The binder, a nanobody, covers a largely nonpolar patch formed by short helices and neighbouring loops on the delta subunit of a bacterial 2-oxoglutarate ferredoxin oxidoreductase. Every structure and outcome here is computed, so a gain or loss in binding is a prediction and not a measurement.

Target sequence: MEVEMVRGRIIVDTERCKGCGLCVAFCPKGVVQLADAFNAAGHHPAQLRDPEGICTGCTICALVCPEAAITVYRTFSIKTAVAGGVCAGSAS

Starting nanobody: QVQLVESGGGLVQAGGSLRLSCAASGFSSSSSVHHWYRQAPGKEREWVAAILLYGPPTHYADSVKGRFTISRDNAKNTVYLQMNSLKPEDTAVYYCNVAIADEYGHPTRYWGQGTQVTVSA

Co-folded model of the target and the binder:
Amino acid sequence: MEVEMVRGRIIVDTERCKGCGLCVAFCPKGVVQLADAFNAAGHHPAQLRDPEGICTGCTICALVCPEAAITVYRTFSIKTAVAGGVCAGSAS
Amino acid sequence: QVQLVESGGGLVQAGGSLRLSCAASGFSSSSSVHHWYRQAPGKEREWVAAILLYGPPTHYADSVKGRFTISRDNAKNTVYLQMNSLKPEDTAVYYCNVAIADEYGHPTRYWGQGTQVTVSA
Repeated sequence: MEVEMVRGRIIVDTERCKGCGLCVAFCPKGVVQLADAFNAAGHHPAQLRDPEGICTGCTICALVCPEAAITVYRTFSIKTAVAGGVCAGSAS
Repeated sequence: QVQLVESGGGLVQAGGSLRLSCAASGFSSSSSVHHWYRQAPGKEREWVAAILLYGPPTHYADSVKGRFTISRDNAKNTVYLQMNSLKPEDTAVYYCNVAIADEYGHPTRYWGQGTQVTVSA
């Protein structure tokens, strides 16, 4: 009945990322990959590839990142419409 | 309040084994990832291994894969690093690290003091 659909996205500090691939390996939804482009230090930074919108904001990618380069944002789907206009949570 | 205490370091001959422990306190373990890092003299800190809260899956740096095993005893809130077939190149200070997400999903990282591992040729 009260089901909250958490949608997630990530922002990667592409210059801090060293392309280690941990976030790719540990993402339970498989929506993180290494980019083809190089950052200034010569690494392929992580990026979100989530056209289906299946990232849940679980934070595992941020927690495993050795460089602390990933920030996770969460937004809540309004499935329990009781607080519809007021329940628009996001993680910074 | 969060504290991590490493132990188990020491001097060992090449080919030997050591088991490092990281006793954690001061937090709920429900949203955490434990890491081991190491830093050799004159080098940047290197990530070694990670274990999720719910134990396996685990992941390892290529340099230690097949030789090191990270494990977790949730009842003791303790993470272990079993290091086998040690090489002189494994000589470093080993650091335990935990990354904890708050209720908003923001990670905070905590570090132990480090424990010295020295592998003689």

Residues are numbered sequentially along each chain, not by an antibody scheme. In the starting model, binder V33, H35, A99 and A101 surround target L63 and V64, while CDR2 meets target L22, A25 and F26. Binder H35, Y37 and R109 form hydrogen bonds to the target backbone between A62 and P66. Framework W47 lies against target L22 and P66, and framework E44 pairs with target K18.

## Mutant 1: CDR2 and CDR3

With L52W, Y104N, P107L and R109G, the nanobody ranks far lower than the starting design. Binder L52 originally rests on target F26, and R109 hydrogen bonds to the backbone of target A62 and C65, whereas Y104 and P107 only graze the target. The mutant cannot be placed reliably. Glycine has no side chain to make those bonds, and tryptophan may crowd the site, but their effects cannot be separated.

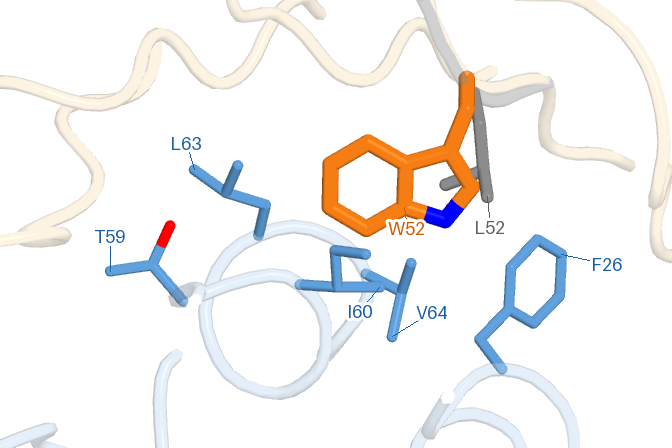
L52W, laid onto the earlier pose near target F26, I60 and V64, with the old side chain gray, the new one orange and target residues blue. The close-ups each come from a single predicted structure, whose polar contacts are dashed; the text goes by what most predictions agree on, which may be fewer bonds.

## Mutant 2: positions 52 and 109

L52V and R109G give a lower predicted affinity, and again the binding geometry is uncertain. Valine shortens the side chain facing target F26. The change shared with the previous mutant is the loss of binder R109, which casts suspicion on the missing backbone hydrogen bonds.

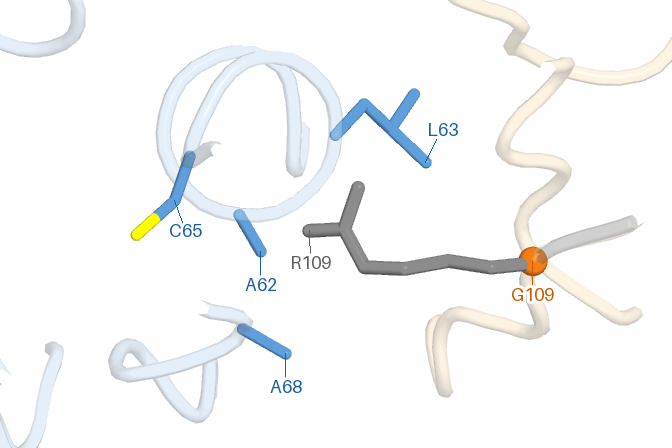
R109G, laid onto the earlier pose beside target A62, L63, C65 and A68.

## Mutant 3: positions 32 and 54

S32Y with Y54I leaves the ranking about the same. Neither binder position keeps a steady contact with the target, before or after, which probably explains why such different side chains are tolerated. The starting design is retained.

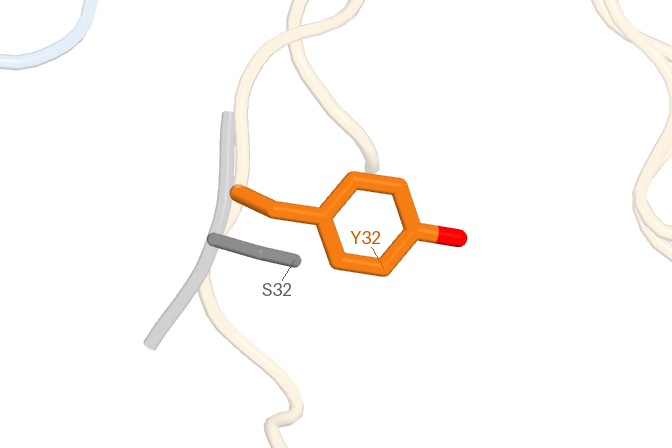
S32Y, with no target residue close enough to be drawn.

## Mutant 4: two arginines

The mutant carrying P57R and G105R is predicted to bind more tightly and becomes the best design so far. Both positions go from glancing contact to real packing: binder R57 against target F26, and binder R105 against target T59 and R74. Binder P107 also settles onto target A62. Arginine's long side chain can cover surface that proline and glycine hardly reach, and this may outweigh the positive charge brought close to target R74.

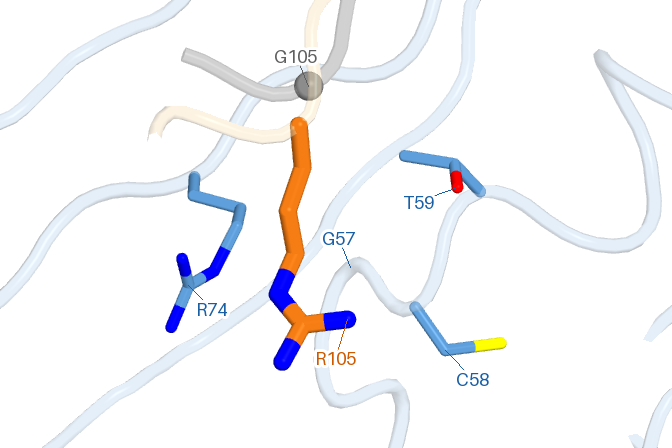
G105R beside target G57, C58, T59 and R74.

## Mutant 5: along CDR3

Predicted affinity falls sharply with I100G, A101Y, H106K and R109L, and no dependable pose emerges. Binder I100 and H106 had little or no contact to lose. Tyrosine, however, adds a large ring where binder A101 fitted against target T59 and L63, and leucine cannot supply the hydrogen bonds of binder R109. Either could contribute.

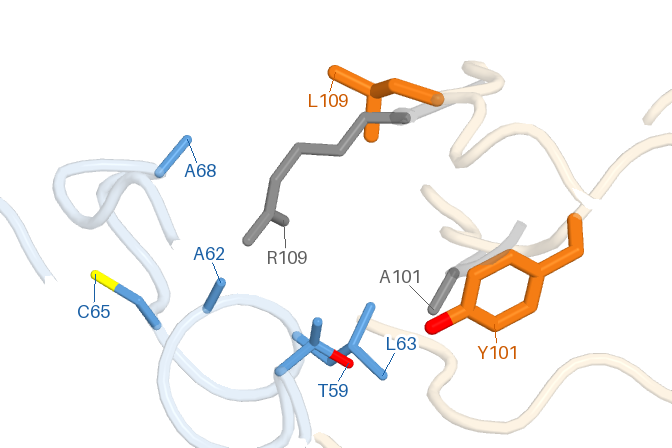
R109L and A101Y, laid onto the earlier pose near target T59, A62, L63, C65 and A68.

## Mutant 6: CDR3 again

A99G, I100M, R105Q and R109Y together rank far lower. The changes remove the methyl group that binder A99 sets against target L63, along with the arginines that reach target R74 and the backbone around target A62. The model finds no convincing placement, so the damage cannot be traced to one change.

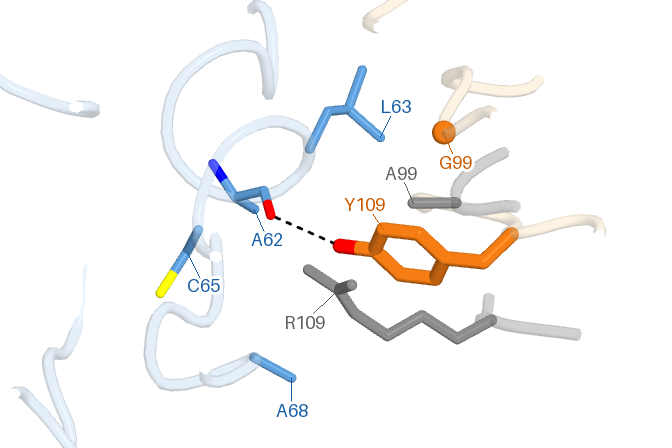
R109Y and A99G near target A62, L63, C65 and A68.

## Mutant 7: two reversions and two substitutions

Combining R57P, A101E, R105G and R109H weakens predicted binding. Binder E101 gains a hydrogen bond to target T59 and a salt bridge with target R74, and P57 still meets target F26. But binder G105 only skims the surface, and H109, shorter than arginine, makes none of its backbone hydrogen bonds. These losses may mask a useful glutamate.

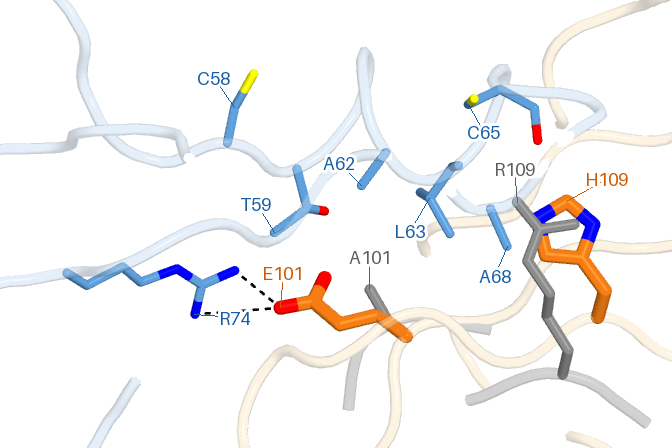
R109H and A101E with target T59, A62, C65 and R74.

## Mutant 8: positions 105 and 109

R105V and R109L yield a mutant that ranks lower and has no well-defined pose. Valine removes the like charge near target R74 but has less reach, while leucine offers nothing to the backbone carbonyls of target A62 and C65. Any relief from repulsion appears too small to cover the losses.

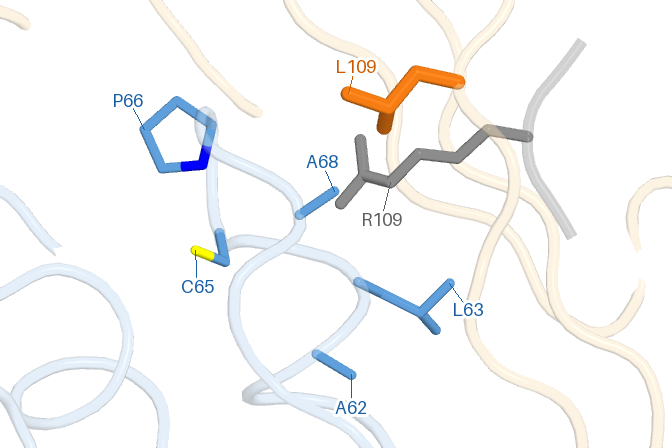
R109L beside target A62, L63, C65, P66 and A68.

## Mutant 9: positions 52 and 105

Predicted affinity is essentially unchanged by L52M and R105K, which are not kept. Binder M52 still contacts target F26 and extends to V64. Binder K105 lies against target T59 and R74 as arginine did, with the same charge. Each change preserves the character of the side chain, which fits the neutral outcome.

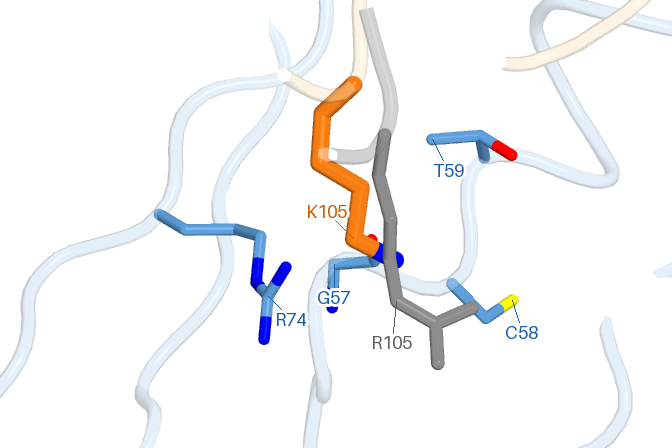
R105K beside target G57, C58, T59 and R74.

## Mutant 10: positions 59 and 100

H59S with I100L ranks higher, and both changes are carried forward. Binder H59 touched target L22 and F26, whereas serine keeps only the F26 contact. Binder L100 brushes target L63 much as isoleucine did. The contacts do not explain the gain.

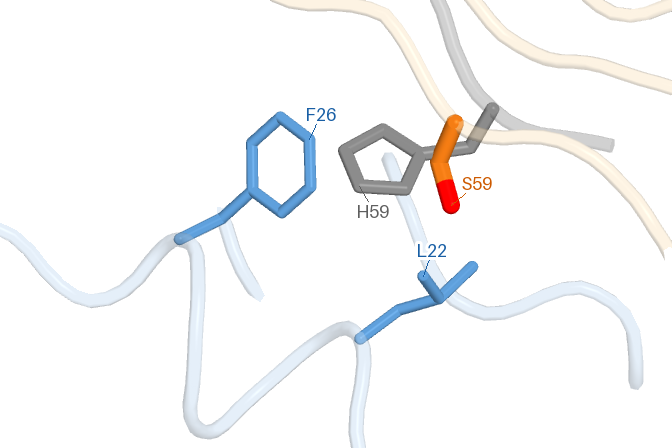
H59S beside target L22 and F26.

## Mutant 11: two lysines

After A99K and R109K, the nanobody is predicted to bind far more weakly. In the best design so far, binder R109 hydrogen bonds to the backbone of target A62, L63 and C65. Lysine loses these bonds and only grazes target A68, suggesting that positive charge cannot substitute for arginine's broad guanidinium group. Binder K99 still contacts target L63, now joined by binder P107, but putting a charge beside that leucine may carry its own cost.

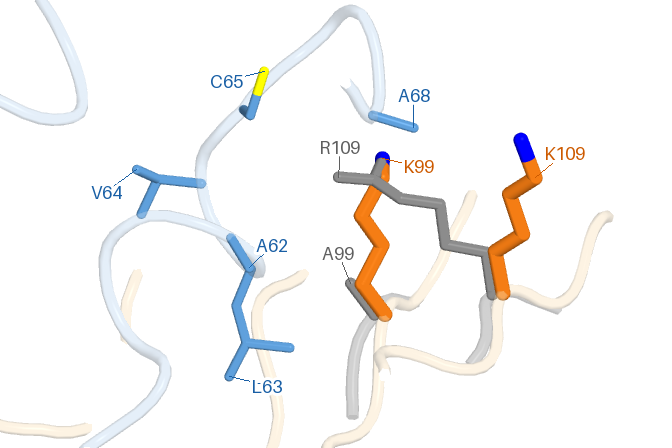
R109K and A99K near target A62, L63, V64, C65 and A68.

## Mutant 12: two aromatic rings

L52Y and L100F lower the ranking. Binder Y52 keeps the contact with target F26 and adds one with I60, while F100 remains at the fringe of target L63. The contacts show no clear cause, although a polar-tipped ring may fit this nonpolar spot less well than leucine.

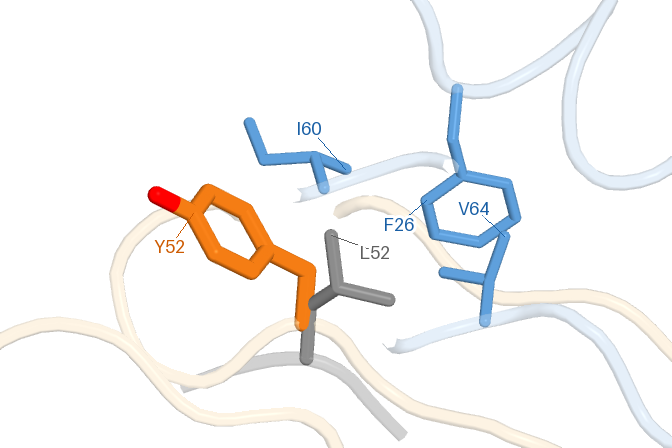
L52Y beside target F26, I60 and V64.

## Mutant 13: all three CDRs

S31D, T58G, S59K and A101N make little difference to predicted binding and are set aside. Binder N101 adds a hydrogen bond to target T59, and binder K59 and P107 reach target L22 and L63, respectively. Meanwhile, binder R57 loses its packing with target F26, and R105 with target T59. Binder positions 31 and 58 have marginal contact at most. The gains and losses plausibly cancel.

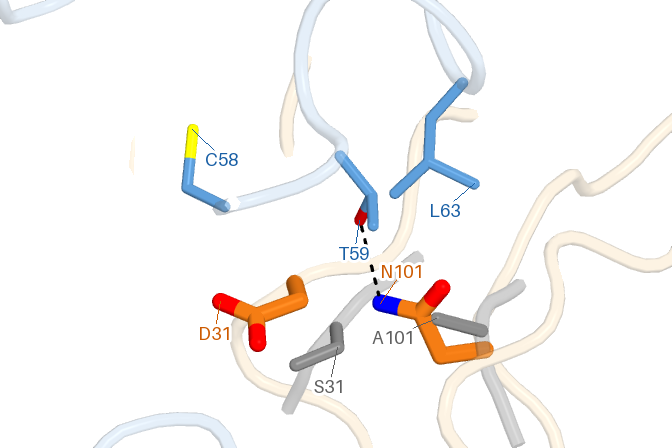
A101N and S31D near target C58, T59 and L63.

## Mutant 14: positions 57 and 99

The pair R57L and A99R ranks far lower, with no trustworthy pose. Leucine replaces the arginine lying against target F26, and a long, charged side chain replaces the alanine against target L63. This resembles mutant 11, but with binder R109 intact, strengthening the inference that position 99 has little tolerance for bulk or charge.

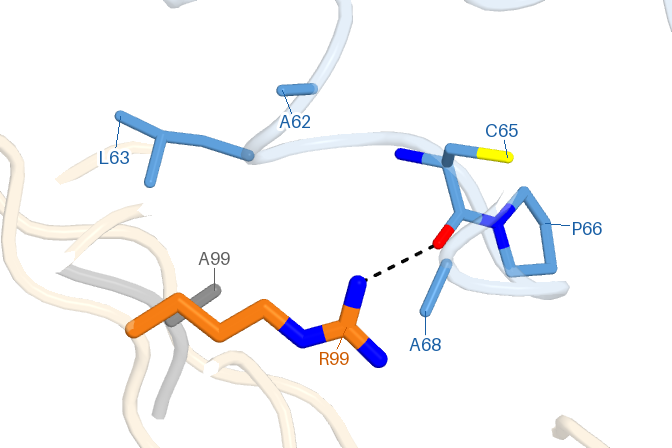
A99R near target A62, L63, C65, P66 and A68.

## Mutant 15: positions 33, 54, 56 and 101

Predicted affinity rises with V33F, Y54I, P56G and A101E, giving a new best design so far in a shifted pose. Binder V33 touched target L63 and V64, and phenylalanine also reaches F26 and I60, bridging the helices. Binder E101 hydrogen bonds to target T59 and forms a salt bridge with target R74, as in mutant 7, but now with both CDR3 arginines present. Binder R105 trades its packing against target T59 for a backbone hydrogen bond to target R74. Binder I54 and G56 have no lasting contact, so F33 and E101 are the likeliest contributors, though neither is tested alone.

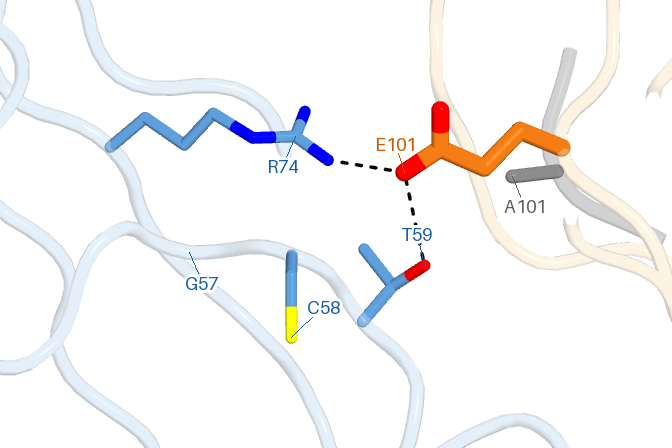
A101E beside target G57, C58, T59 and R74.

## Mutant 16: positions 57 and 59

R57V and S59Y make predicted binding much weaker. Binder R57 by now hydrogen bonds to the backbone of target A25, and valine loses that bond while still touching target F26. Binder Y59 adds contact with target L22, evidently without compensating. The lost bond or crowding by the ring could be responsible.

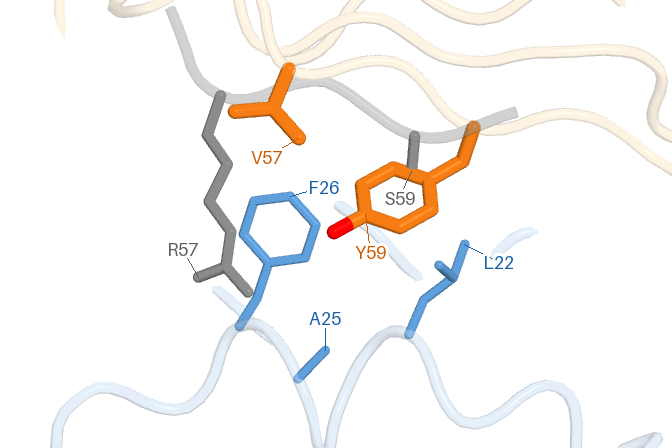
S59Y and R57V beside target L22, A25 and F26.

## Mutant 17: CDR1 and CDR2

The mutant with S31I, S32F, L52I and L53S ranks higher and becomes the best design so far. Binder I52 rests on target F26 as leucine did, I31 only brushes target L63, and F32 and S53 stay clear of the target. Binder R57 gains packing against target A25. The contacts explain little here, and the benefit may come indirectly from the shape of the loops.

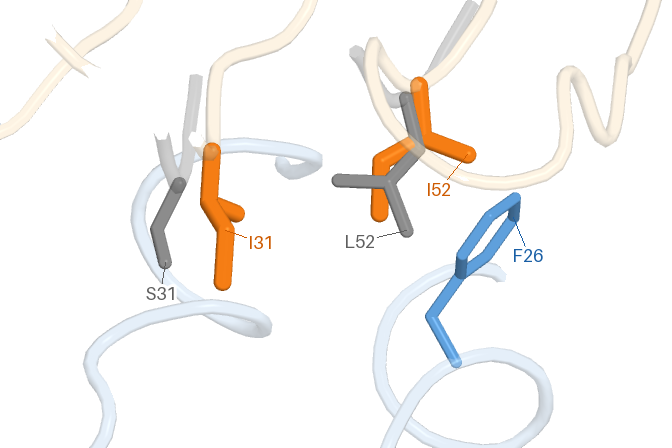
L52I and S31I, with target F26.

## Mutant 18: CDR1 and CDR3

F33L, H35R, L100I and R105P send the ranking far down and leave the pose unresolved. Leucine shrinks the side chain spanning target F26, I60, L63 and V64. Arginine replaces binder H35, which fitted against target V64 and hydrogen bonded to the L63 backbone. Proline at binder position 105 has no backbone NH and may distort the loop beside target R74. Position 100 is peripheral, but any of the other changes could be costly.

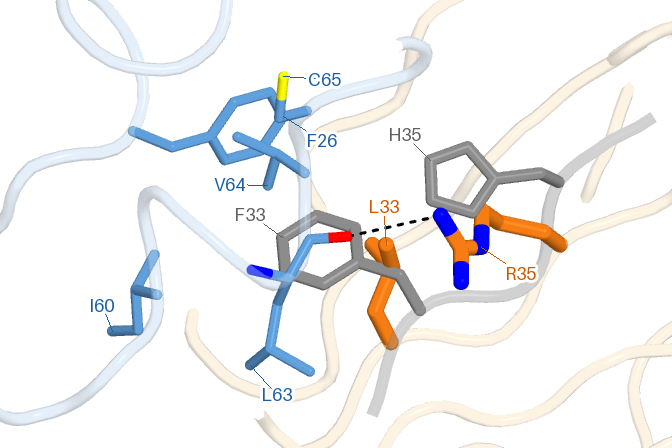
F33L and H35R near target F26, I60, L63, V64 and C65.

## What the target favors

The best design overall is mutant 17, which retains the changes from mutants 4, 10 and 15. It ranks far higher than the starting design, and its interface is predicted with confidence.

Final nanobody: QVQLVESGGGLVQAGGSLRLSCAASGFSSSIFFHHWYRQAPGKEREWVAAIISIGGRTSYADSVKGRFTISRDNAKNTVYLQMNSLKPEDTAVYYCNVALEDEYRHPTRYWGQGTQVTVSA

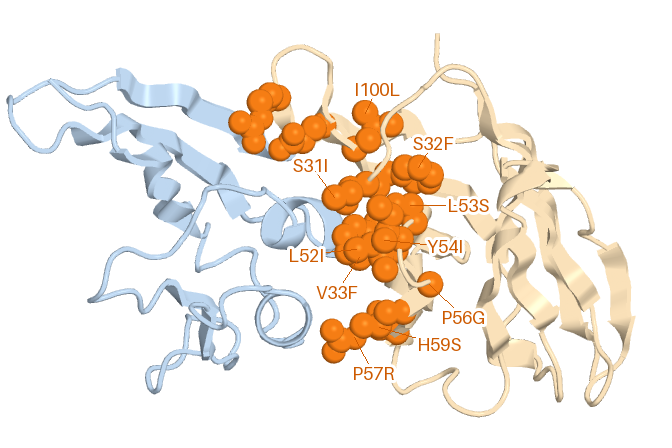
The final complex, with the target pale blue, the binder pale orange and side chains that differ from the start shown as orange spheres.

The predictions favor a nonpolar centre over target F26, I60, L63 and V64, with an aromatic ring at binder position 33, a medium aliphatic side chain at 52 and alanine at 99. Framework W47 covers target L22 and P66, next to a small serine at binder position 59.

Around this centre, the models favor hydrogen bonds to the target backbone from binder H35, Y37, R57 and especially R109. Every mutant lacking R109 ranks lower, although each carries other changes too. At the edge, binder E101 complements target T59 and R74, and a long arginine or lysine at binder position 105 is tolerated despite the like charge.

The predictions argue against replacing R109, even with lysine, and against long, charged side chains at binder position 99. More tentatively, they disfavor large rings at binder positions 52 and 59, and nonpolar replacements for R57 that give up its hydrogen bond.